# An antibody Fv against an AMMECR1 domain-containing protein

Target, an AMMECR1 domain-containing protein from Eumetazoa: MNCYRNTNRQIVQHNGYKRRIISKDMAFYCFDMLASHLYRVKEPSRPHFTNDSFPLFVTWKIGHDRRLRGCIGTFSTMPLHAGLKEYTLSSALRDSRFAPITKDELANLHCSVSLLTNFEEGVNCVDWEIGVHGIRIEFYNEKGHKRTATYLPEVAKEQGWTQIQTIDSLLRKGGYKAPISPEMRNTVKVTRYQSEKVTVSYNEFMAAKQRPT

Starting Fv, with heavy (HC) and light (LC) chains each numbered sequentially: VH: EVQLQESGPSLVKPSQTLSLTCSVTGDSITSDIWSWIRKFPGNKLEYMGYIDSSGKTNYHPSLKSRISITRDTSKNQHYLQLSSVTTEDTATYYCANLNNGYWGEGTLVTVSA VL: DIVLTQSPATLSVTPGDSVSLSCRASQSVLDLLHWYQQKSHESPRLLIKYASILESGIPSRFSGSGSGTDFTLSINSVETEDFGMYFCQQNYSRLRTFGGGTKLEIK

The predicted pose of the binder on its target:
Amino acid sequence: MNCYRNTNRQIVQHNGYKRRIISKDMAFYCFDMLASHLYRVKEPSRPHFTNDSFPLFVTWKIGHDRRLRGCIGTFSTMPLHAGLKEYTLSSALRDSRFAPITKDELANLHCSVSLLTNFEEGVNCVDWEIGVHGIRIEFYNEKGHKRTATYLPEVAKEQGWTQIQTIDSLLRKGGYKAPISPEMRNTVKVTRYQSEKVTVSYNEFMAAKQRPT
Amino acid sequence: EVQLQESGPSLVKPSQTLSLTCSVTGDSITSDIWSWIRKFPGNKLEYMGYIDSSGKTNYHPSLKSRISITRDTSKNQHYLQLSSVTTEDTATYYCANLNNGYWGEGTLVTVSA
Amino acid sequence: DIVLTQSPATLSVTPGDSVSLSCRASQSVLDLLHWYQQKSHESPRLLIKYASILESGIPSRFSGSGSGTDFTLSINSVETEDFGMYFCQQNYSRLRTFGGGTKLEIK
Repeated sequence: MNCYRNTNRQIVQHNGYKRRIISKDMAFYCFDMLASHLYRVKEPSRPHFTNDSFPLFVTWKIGHDRRLRGCIGTFSTMPLHAGLKEYTLSSALRDSRFAPITKDELANLHCSVSLLTNFEEGVNCVDWEIGVHGIRIEFYNEKGHKRTATYLPEVAKEQGWTQIQTIDSLLRKGGYKAPISPEMRNTVKVTRYQSEKVTVSYNEFMAAKQRPT
Repeated sequence: EVQLQESGPSLVKPSQTLSLTCSVTGDSITSDIWSWIRKFPGNKLEYMGYIDSSGKTNYHPSLKSRISITRDTSKNQHYLQLSSVTTEDTATYYCANLNNGYWGEGTLVTVSA
Repeated sequence: DIVLTQSPATLSVTPGDSVSLSCRASQSVLDLLHWYQQKSHESPRLLIKYASILESGIPSRFSGSGSGTDFTLSINSVETEDFGMYFCQQNYSRLRTFGGGTKLEIK
């Protein structure tokens, strides 16, 4: 998933239990927010799903071949209701790679919501599973400056990297320029996390909107 | 310089709860991962579990029903509780930071009627 | 559990001898294998970290080698203060484990 990332850095607090938070209602809310904006009508009412705080991404794809149409999100935690509203509109209207989404496109859209969940501190820099976890590293560069860098869960698997290769790539991404030793890797603080994702089509949104009660 | 010191009773009766304190100086217990290890007669070492920088714990499966690791960040201490002890729990107990190889002095706990 | 098997269980040597201690892991631990010395009534002392890196303050007669599953601690010209127990420890999994130890004793 190619998404623009917010550069603000914040340590994400994590409860240790695996449970599924994501629901289609979150993506329905994003459709409702976008449609309301595009048709210049009143925003949807407060949603019934949790307002707990998560890092999140909203993705728009278009057409039968599901081409990327916009994707913006943040690794900072945000209350879910405000975060989904903000990133729905940002990803649809203010992704600089694309022209703003128009109301004529609405019927051909697919909306994905990704929540980043299950943040856990690793006991070492390889205490995470390729294909399951994204990772965020925190380290001090060769000049003593604190730096961070992050990969989403799919990156290491798509690149065919080992855990060590992924850490070394992430150190370079974060600006570490000296040779990377095992002692350097031991200083790296690793946080592992997972993502939950749901995708709905405009047709699914419209069907849900017409449902009684 | 980081230093670790175990404290607590040296004698515990069967069926009671073993309670030990690890006092840490020279580093914050919220900056790293802190472990408990015990050494049995015969020199066998057993990893018991850890508490991480956020206060989350992970325990050896064989001890999971009897062990609790907690902390008090204002005192910079972490604690081991092992319930329902038997004579087989007689060991020297260590607290440690295994990422850096720092160990406490150890404290012998004997479980005896 | 990652089982670390140390051999031999006991080495009897004369000061000045050179020795090698083996640690074999039941699965790869990469280079996240450490060697400790423990003398009677003392805490473990870290000798070698990451399979081959000598800890600061440890005499250069100690060295480590290996990766994956097979690891060796070597002592070149054993000195009288070297007698005691030696353990390997893997820091790879959340459930850290220790080898059964090798006792280095005077012949």

All structures and binding effects here come from computation rather than measurement.

## Around target V123

According to the prediction, HC Y50->W makes the binder far worse at holding the target. The tyrosine, in CDR-H2, rests against target V123. With tryptophan, the complex cannot be modelled reliably, perhaps because the larger ring does not fit.

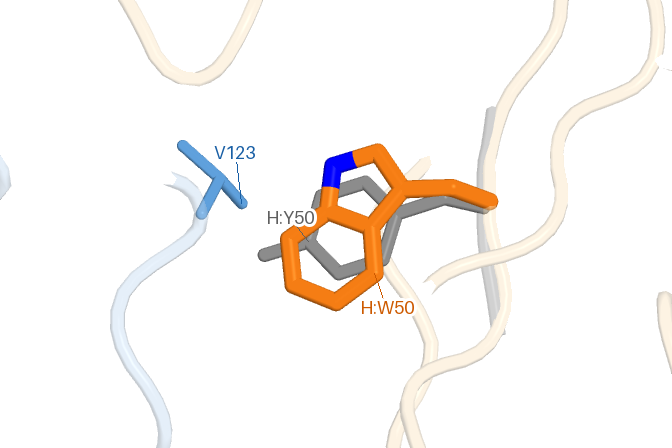
HC Y50->W near target V123, overlaid on the earlier pose, with the old side chain gray, the new one orange and the target blue. Each close-up shows one of several predicted models, with close polar atoms joined by dashes; the discussion ignores those that don't recur across predictions.

Relative to the starting design, HC D32->N gives a better predicted binder and becomes the working design. Neither residue at this CDR-H1 position touches the target consistently, but HC N99 gains a hydrogen bond to the backbone of target V123. Removing the charge may help indirectly.

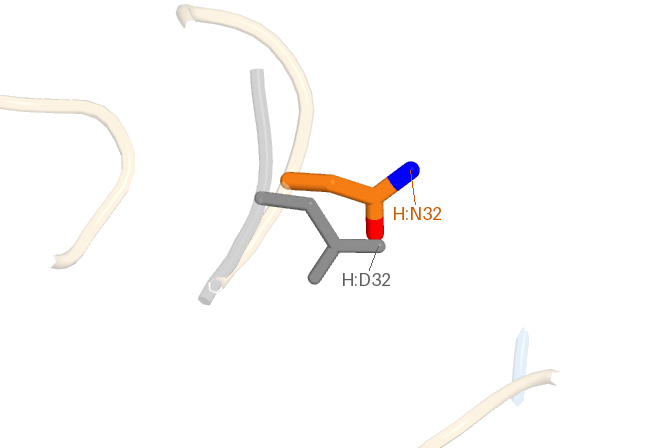
HC D32->N, with no target residue close enough to show.

## The LC loops and CDR-H3

The LC E55->D mutant should bind about as well as the working design, which stays unchanged. Neither acid makes lasting target contact from CDR-L2, so shortening the side chain probably matters little.

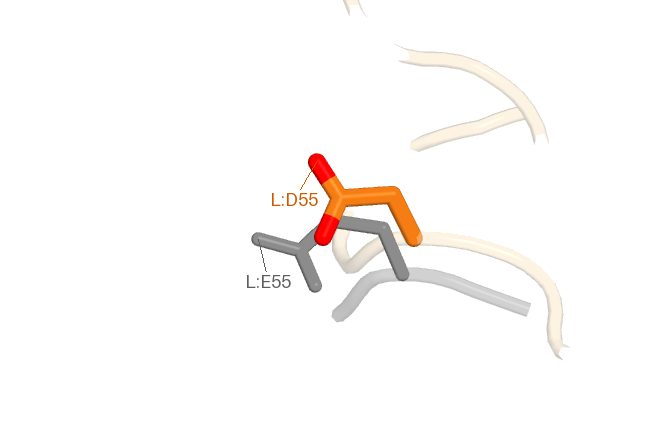
LC E55->D, with no target residue within drawing range.

If you make LC R94->Y, predicted binding drops sharply. This CDR-L3 arginine forms salt bridges with target E120 and D127, hydrogen-bonds to the E121 backbone and lies against V123. The variant has no dependable pose. Pairing with two acids apparently outweighs the arginine's closeness to positively charged target R192.

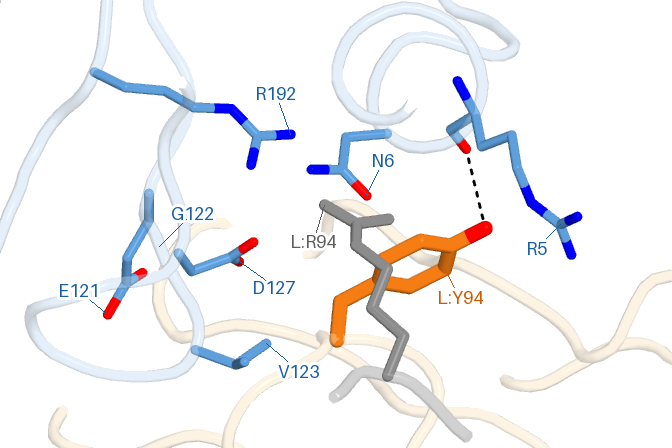
LC R94->Y among target residues including E121, V123, D127 and R192.

The prediction has HC N99->W holding the target far less well. From CDR-H3, the asparagine hydrogen-bonds to the backbone of target V123, while its own backbone bonds to target N186. Tryptophan leaves the placement uncertain, and may be too bulky for this polar spot.

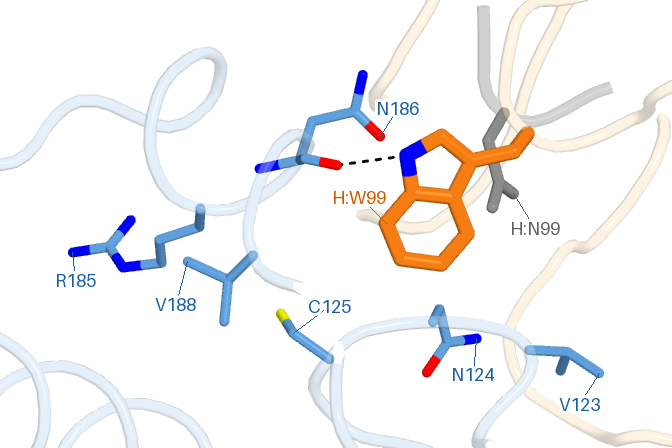
HC N99->W with target residues including V123, N124 and N186.

## Target E121 and its neighbours

Together, HC D52->T and LC Y92->K give a better predicted binder, and both enter the working design. In CDR-H2, the aspartate sits against the like charge of target E121, whereas threonine hydrogen-bonds to it. HC S54 also gains a bond to E121, although HC I33 loses contact with it and HC S53 gives up bonds to E121 and target K189.

In CDR-L3, lysine keeps the tyrosine's backbone bond to target N124 and its packing against V126. Relief of repulsion is a plausible explanation for the gain, but neither mutation is tested alone.

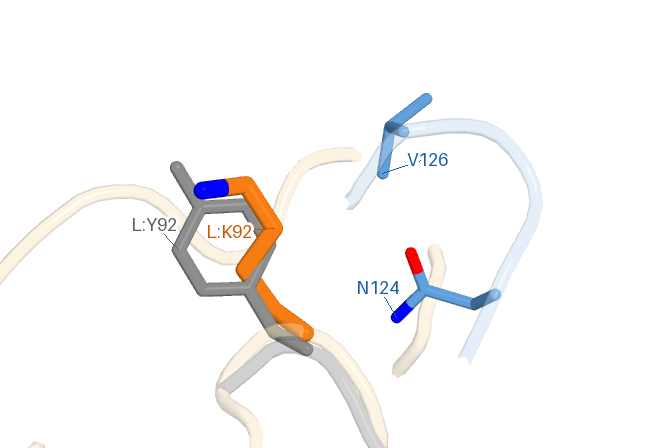
LC Y92->K beside target N124 and V126.

The double mutant HC I33->R and LC I53->A should bind far less avidly than the working design. The isoleucines, in CDR-H1 and CDR-L2, cover target V123 and P182 respectively, and no reliable pose emerges without them. Placing a charge against valine or shrinking the contact with proline could each be responsible.

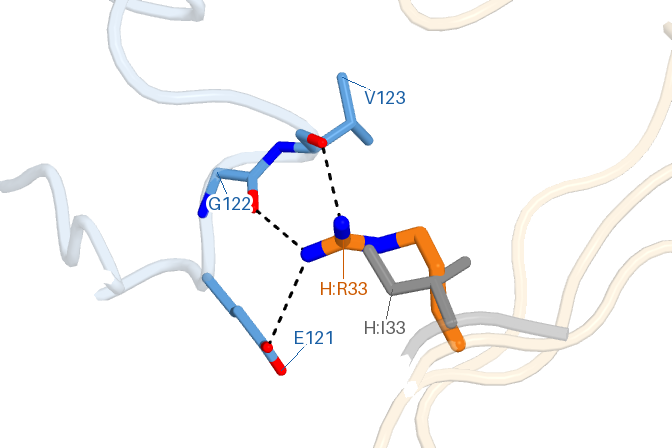
HC I33->R near target E121, G122 and V123.

If you combine HC S54->R with LC R94->D, predicted binding falls steeply. The new CDR-H2 arginine lies against target E121 and bonds to it through its backbone, replacing the serine's hydrogen bond. LC D94 still touches target V123, but the salt bridges to E120 and D127 are gone. An acid facing two acids is the likelier culprit, consistent with LC R94->Y, though the mutations are not separated.

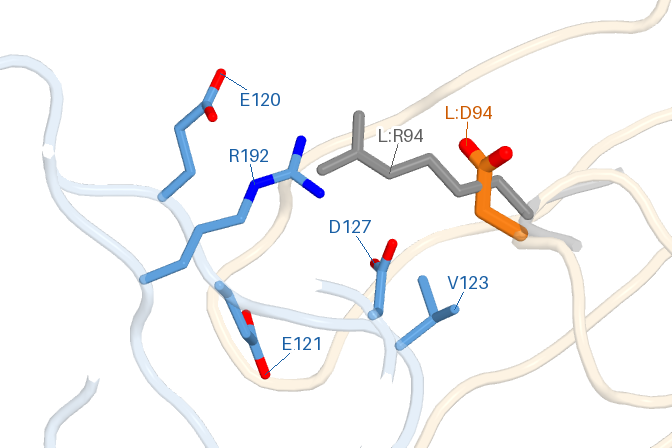
LC R94->D with target E120, E121, V123, D127 and R192.

According to the prediction, HC S54->K leaves the hold on the target about the same, and it is not kept. Lysine trades the hydrogen bond to target E121 for packing, while the HC S31 backbone gains a bond to target K189. Despite the opposite charges, no salt bridge with E121 appears.

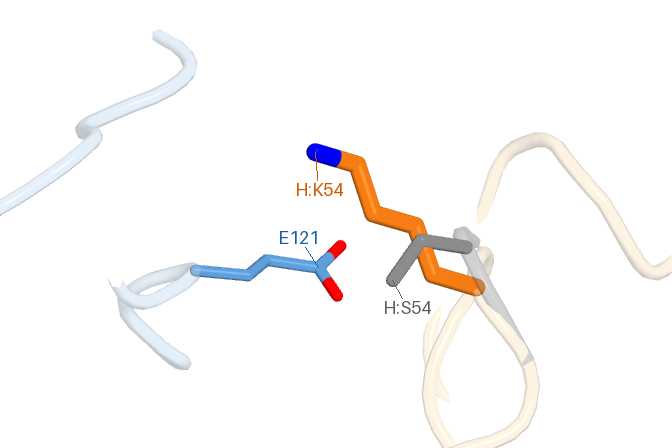
HC S54->K next to target E121.

Relative to the working design, HC S54->K with LC N91->K gives a far poorer predicted binder. The original residues hydrogen-bond to target E121 and N124 respectively, the CDR-L3 asparagine through its backbone. The variant cannot be placed with confidence. Since HC S54->K alone is neutral, suspicion falls on LC K91, whose length or charge may disturb the loop.

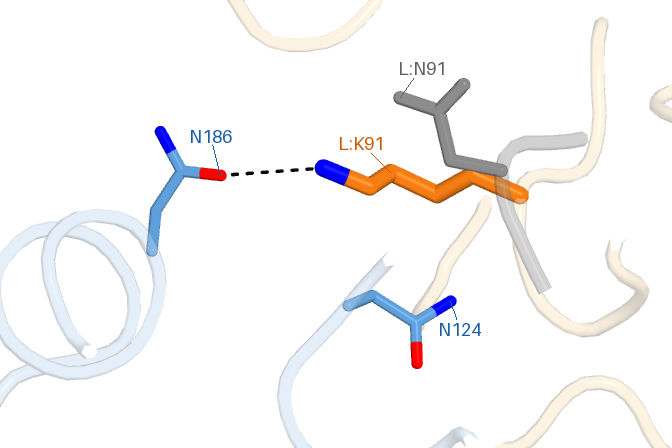
LC N91->K near target N124 and N186.

## The target helix and the adjoining loop

The LC Y50->L mutant should bind more avidly, and it becomes the working design. In CDR-L2, tyrosine packs against target P182 and N186 and hydrogen-bonds to N186. Leucine gives up that bond but touches E183 as well as both, and LC L32 now meets target N124. A compact, branched hydrophobe seems to fit this helix better than the ring.

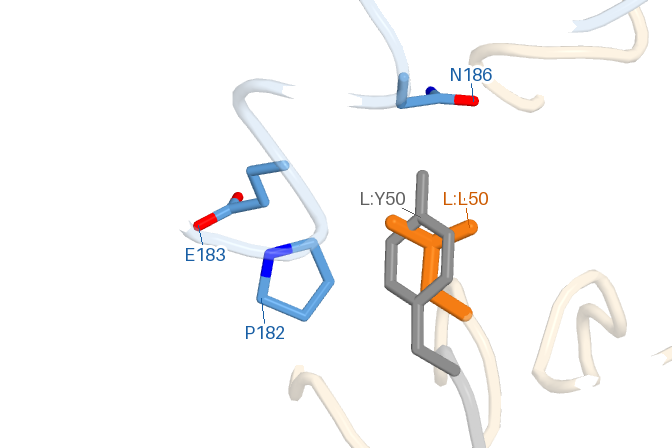
LC Y50->L against target P182, E183 and N186.

If you make LC R96->F, predicted binding goes down. This CDR-L3 arginine hydrogen-bonds to the backbone of target V123, whereas phenylalanine can only pack against that residue. HC N99 and N100 lose their bonds to target N186, and LC L30 loses contact with V126. The HC S31 backbone gains a bond to target K189, apparently too little to compensate.

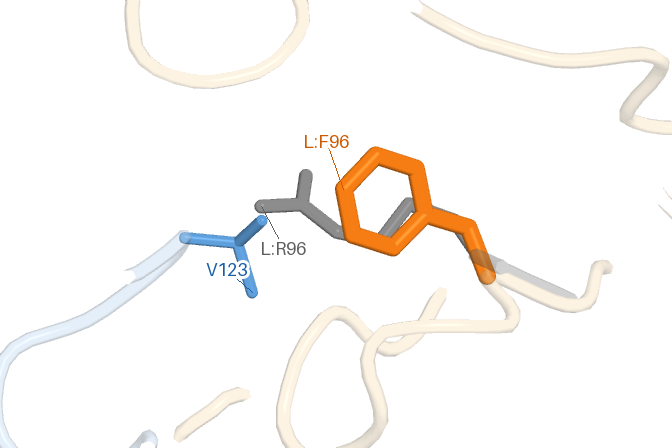
LC R96->F beside target V123.

By the prediction, LC D31->Y makes the binder no better or worse at holding the target, so aspartate stays. This CDR-L1 acid only grazes target P182. Tyrosine packs against target I164 and P182 and hydrogen-bonds to R185, while LC L32 loses contact with target N124. Extra contacts need not add up to a gain.

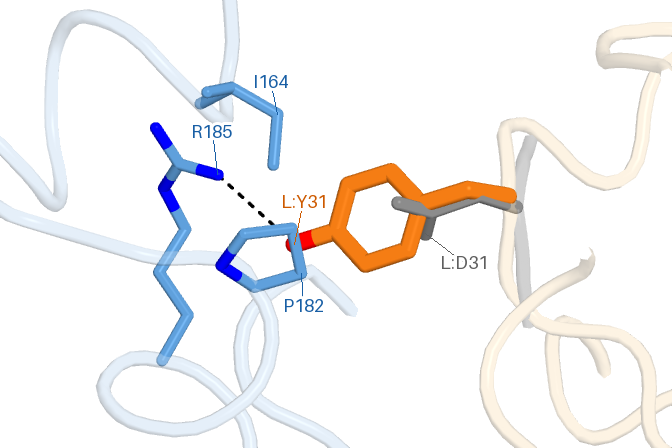
LC D31->Y with target I164, P182 and R185.

Compared with the working design, LC L50->G gives a far poorer predicted binder. Glycine retains none of leucine's packing against target P182, E183 and N186. Framework residue LC K49 also loses its packing and salt bridge with E183, and HC N99 its backbone bond to N186. The side chain at LC position 50 therefore seems to support neighbouring contacts too.

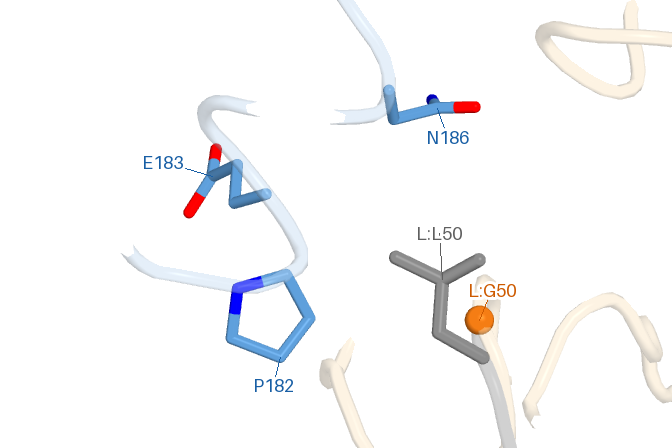
LC L50->G facing target P182, E183 and N186.

The double mutant HC I33->M and LC K92->Y should bind less avidly than the working design. Methionine still touches target V123, and the restored tyrosine keeps the backbone bond to target N124 and the packing against V126. HC N100 loses its bond to target N186, but the local contacts do not explain the decline or show which mutation causes it.

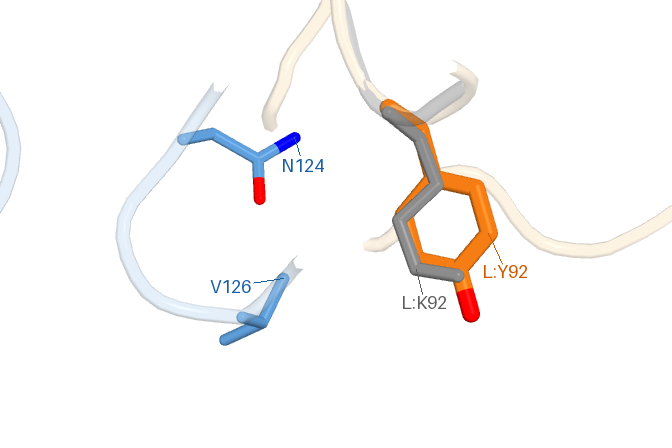
LC K92->Y beside target N124 and V126.

## The whole interface

The best design carries HC D32->N, HC D52->T, LC Y50->L and LC Y92->K. It is predicted to bind far better than the starting design, with moderate confidence in the modelled interface.

Final sequences: VH: EVQLQESGPSLVKPSQTLSLTCSVTGDSITSNIWSWIRKFPGNKLEYMGYITSSGKTNYHPSLKSRISITRDTSKNQHYLQLSSVTTEDTATYYCANLNNGYWGEGTLVTVSA VL: DIVLTQSPATLSVTPGDSVSLSCRASQSVLDLLHWYQQKSHESPRLLIKLASILESGIPSRFSGSGSGTDFTLSINSVETEDFGMYFCQQNKSRLRTFGGGTKLEIK

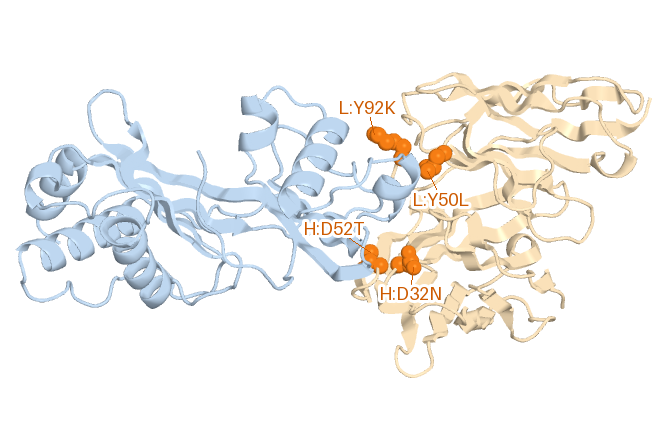
The final complex, with the target pale blue, the binder pale orange and the mutated side chains as orange spheres.

On the target loop from E120 to D127, the predictions favor arginine at LC 94 to pair with both acids, and small hydroxyl side chains at HC 52 to 54 facing E121. Target V123 is best served by packing from HC I33 and Y50, with HC N99 and LC R96 bonding to its backbone. The backbones of LC N91 and K92 hold target N124, while LC L30 and K92 cover V126.

On the target helix from P182 to N186, they favor aliphatic side chains at LC 50 and 53, LC K49 paired with E183, and asparagines at HC 99 and 100 bonding to N186. Neutral asparagine is also preferred to aspartate at HC 32, outside the contact surface.

The predictions argue against tryptophan at HC 50 or 99, glycine at LC 50 and phenylalanine at LC 96. Less directly, they also discourage lysine at LC 91 and acids facing the target's acidic loop.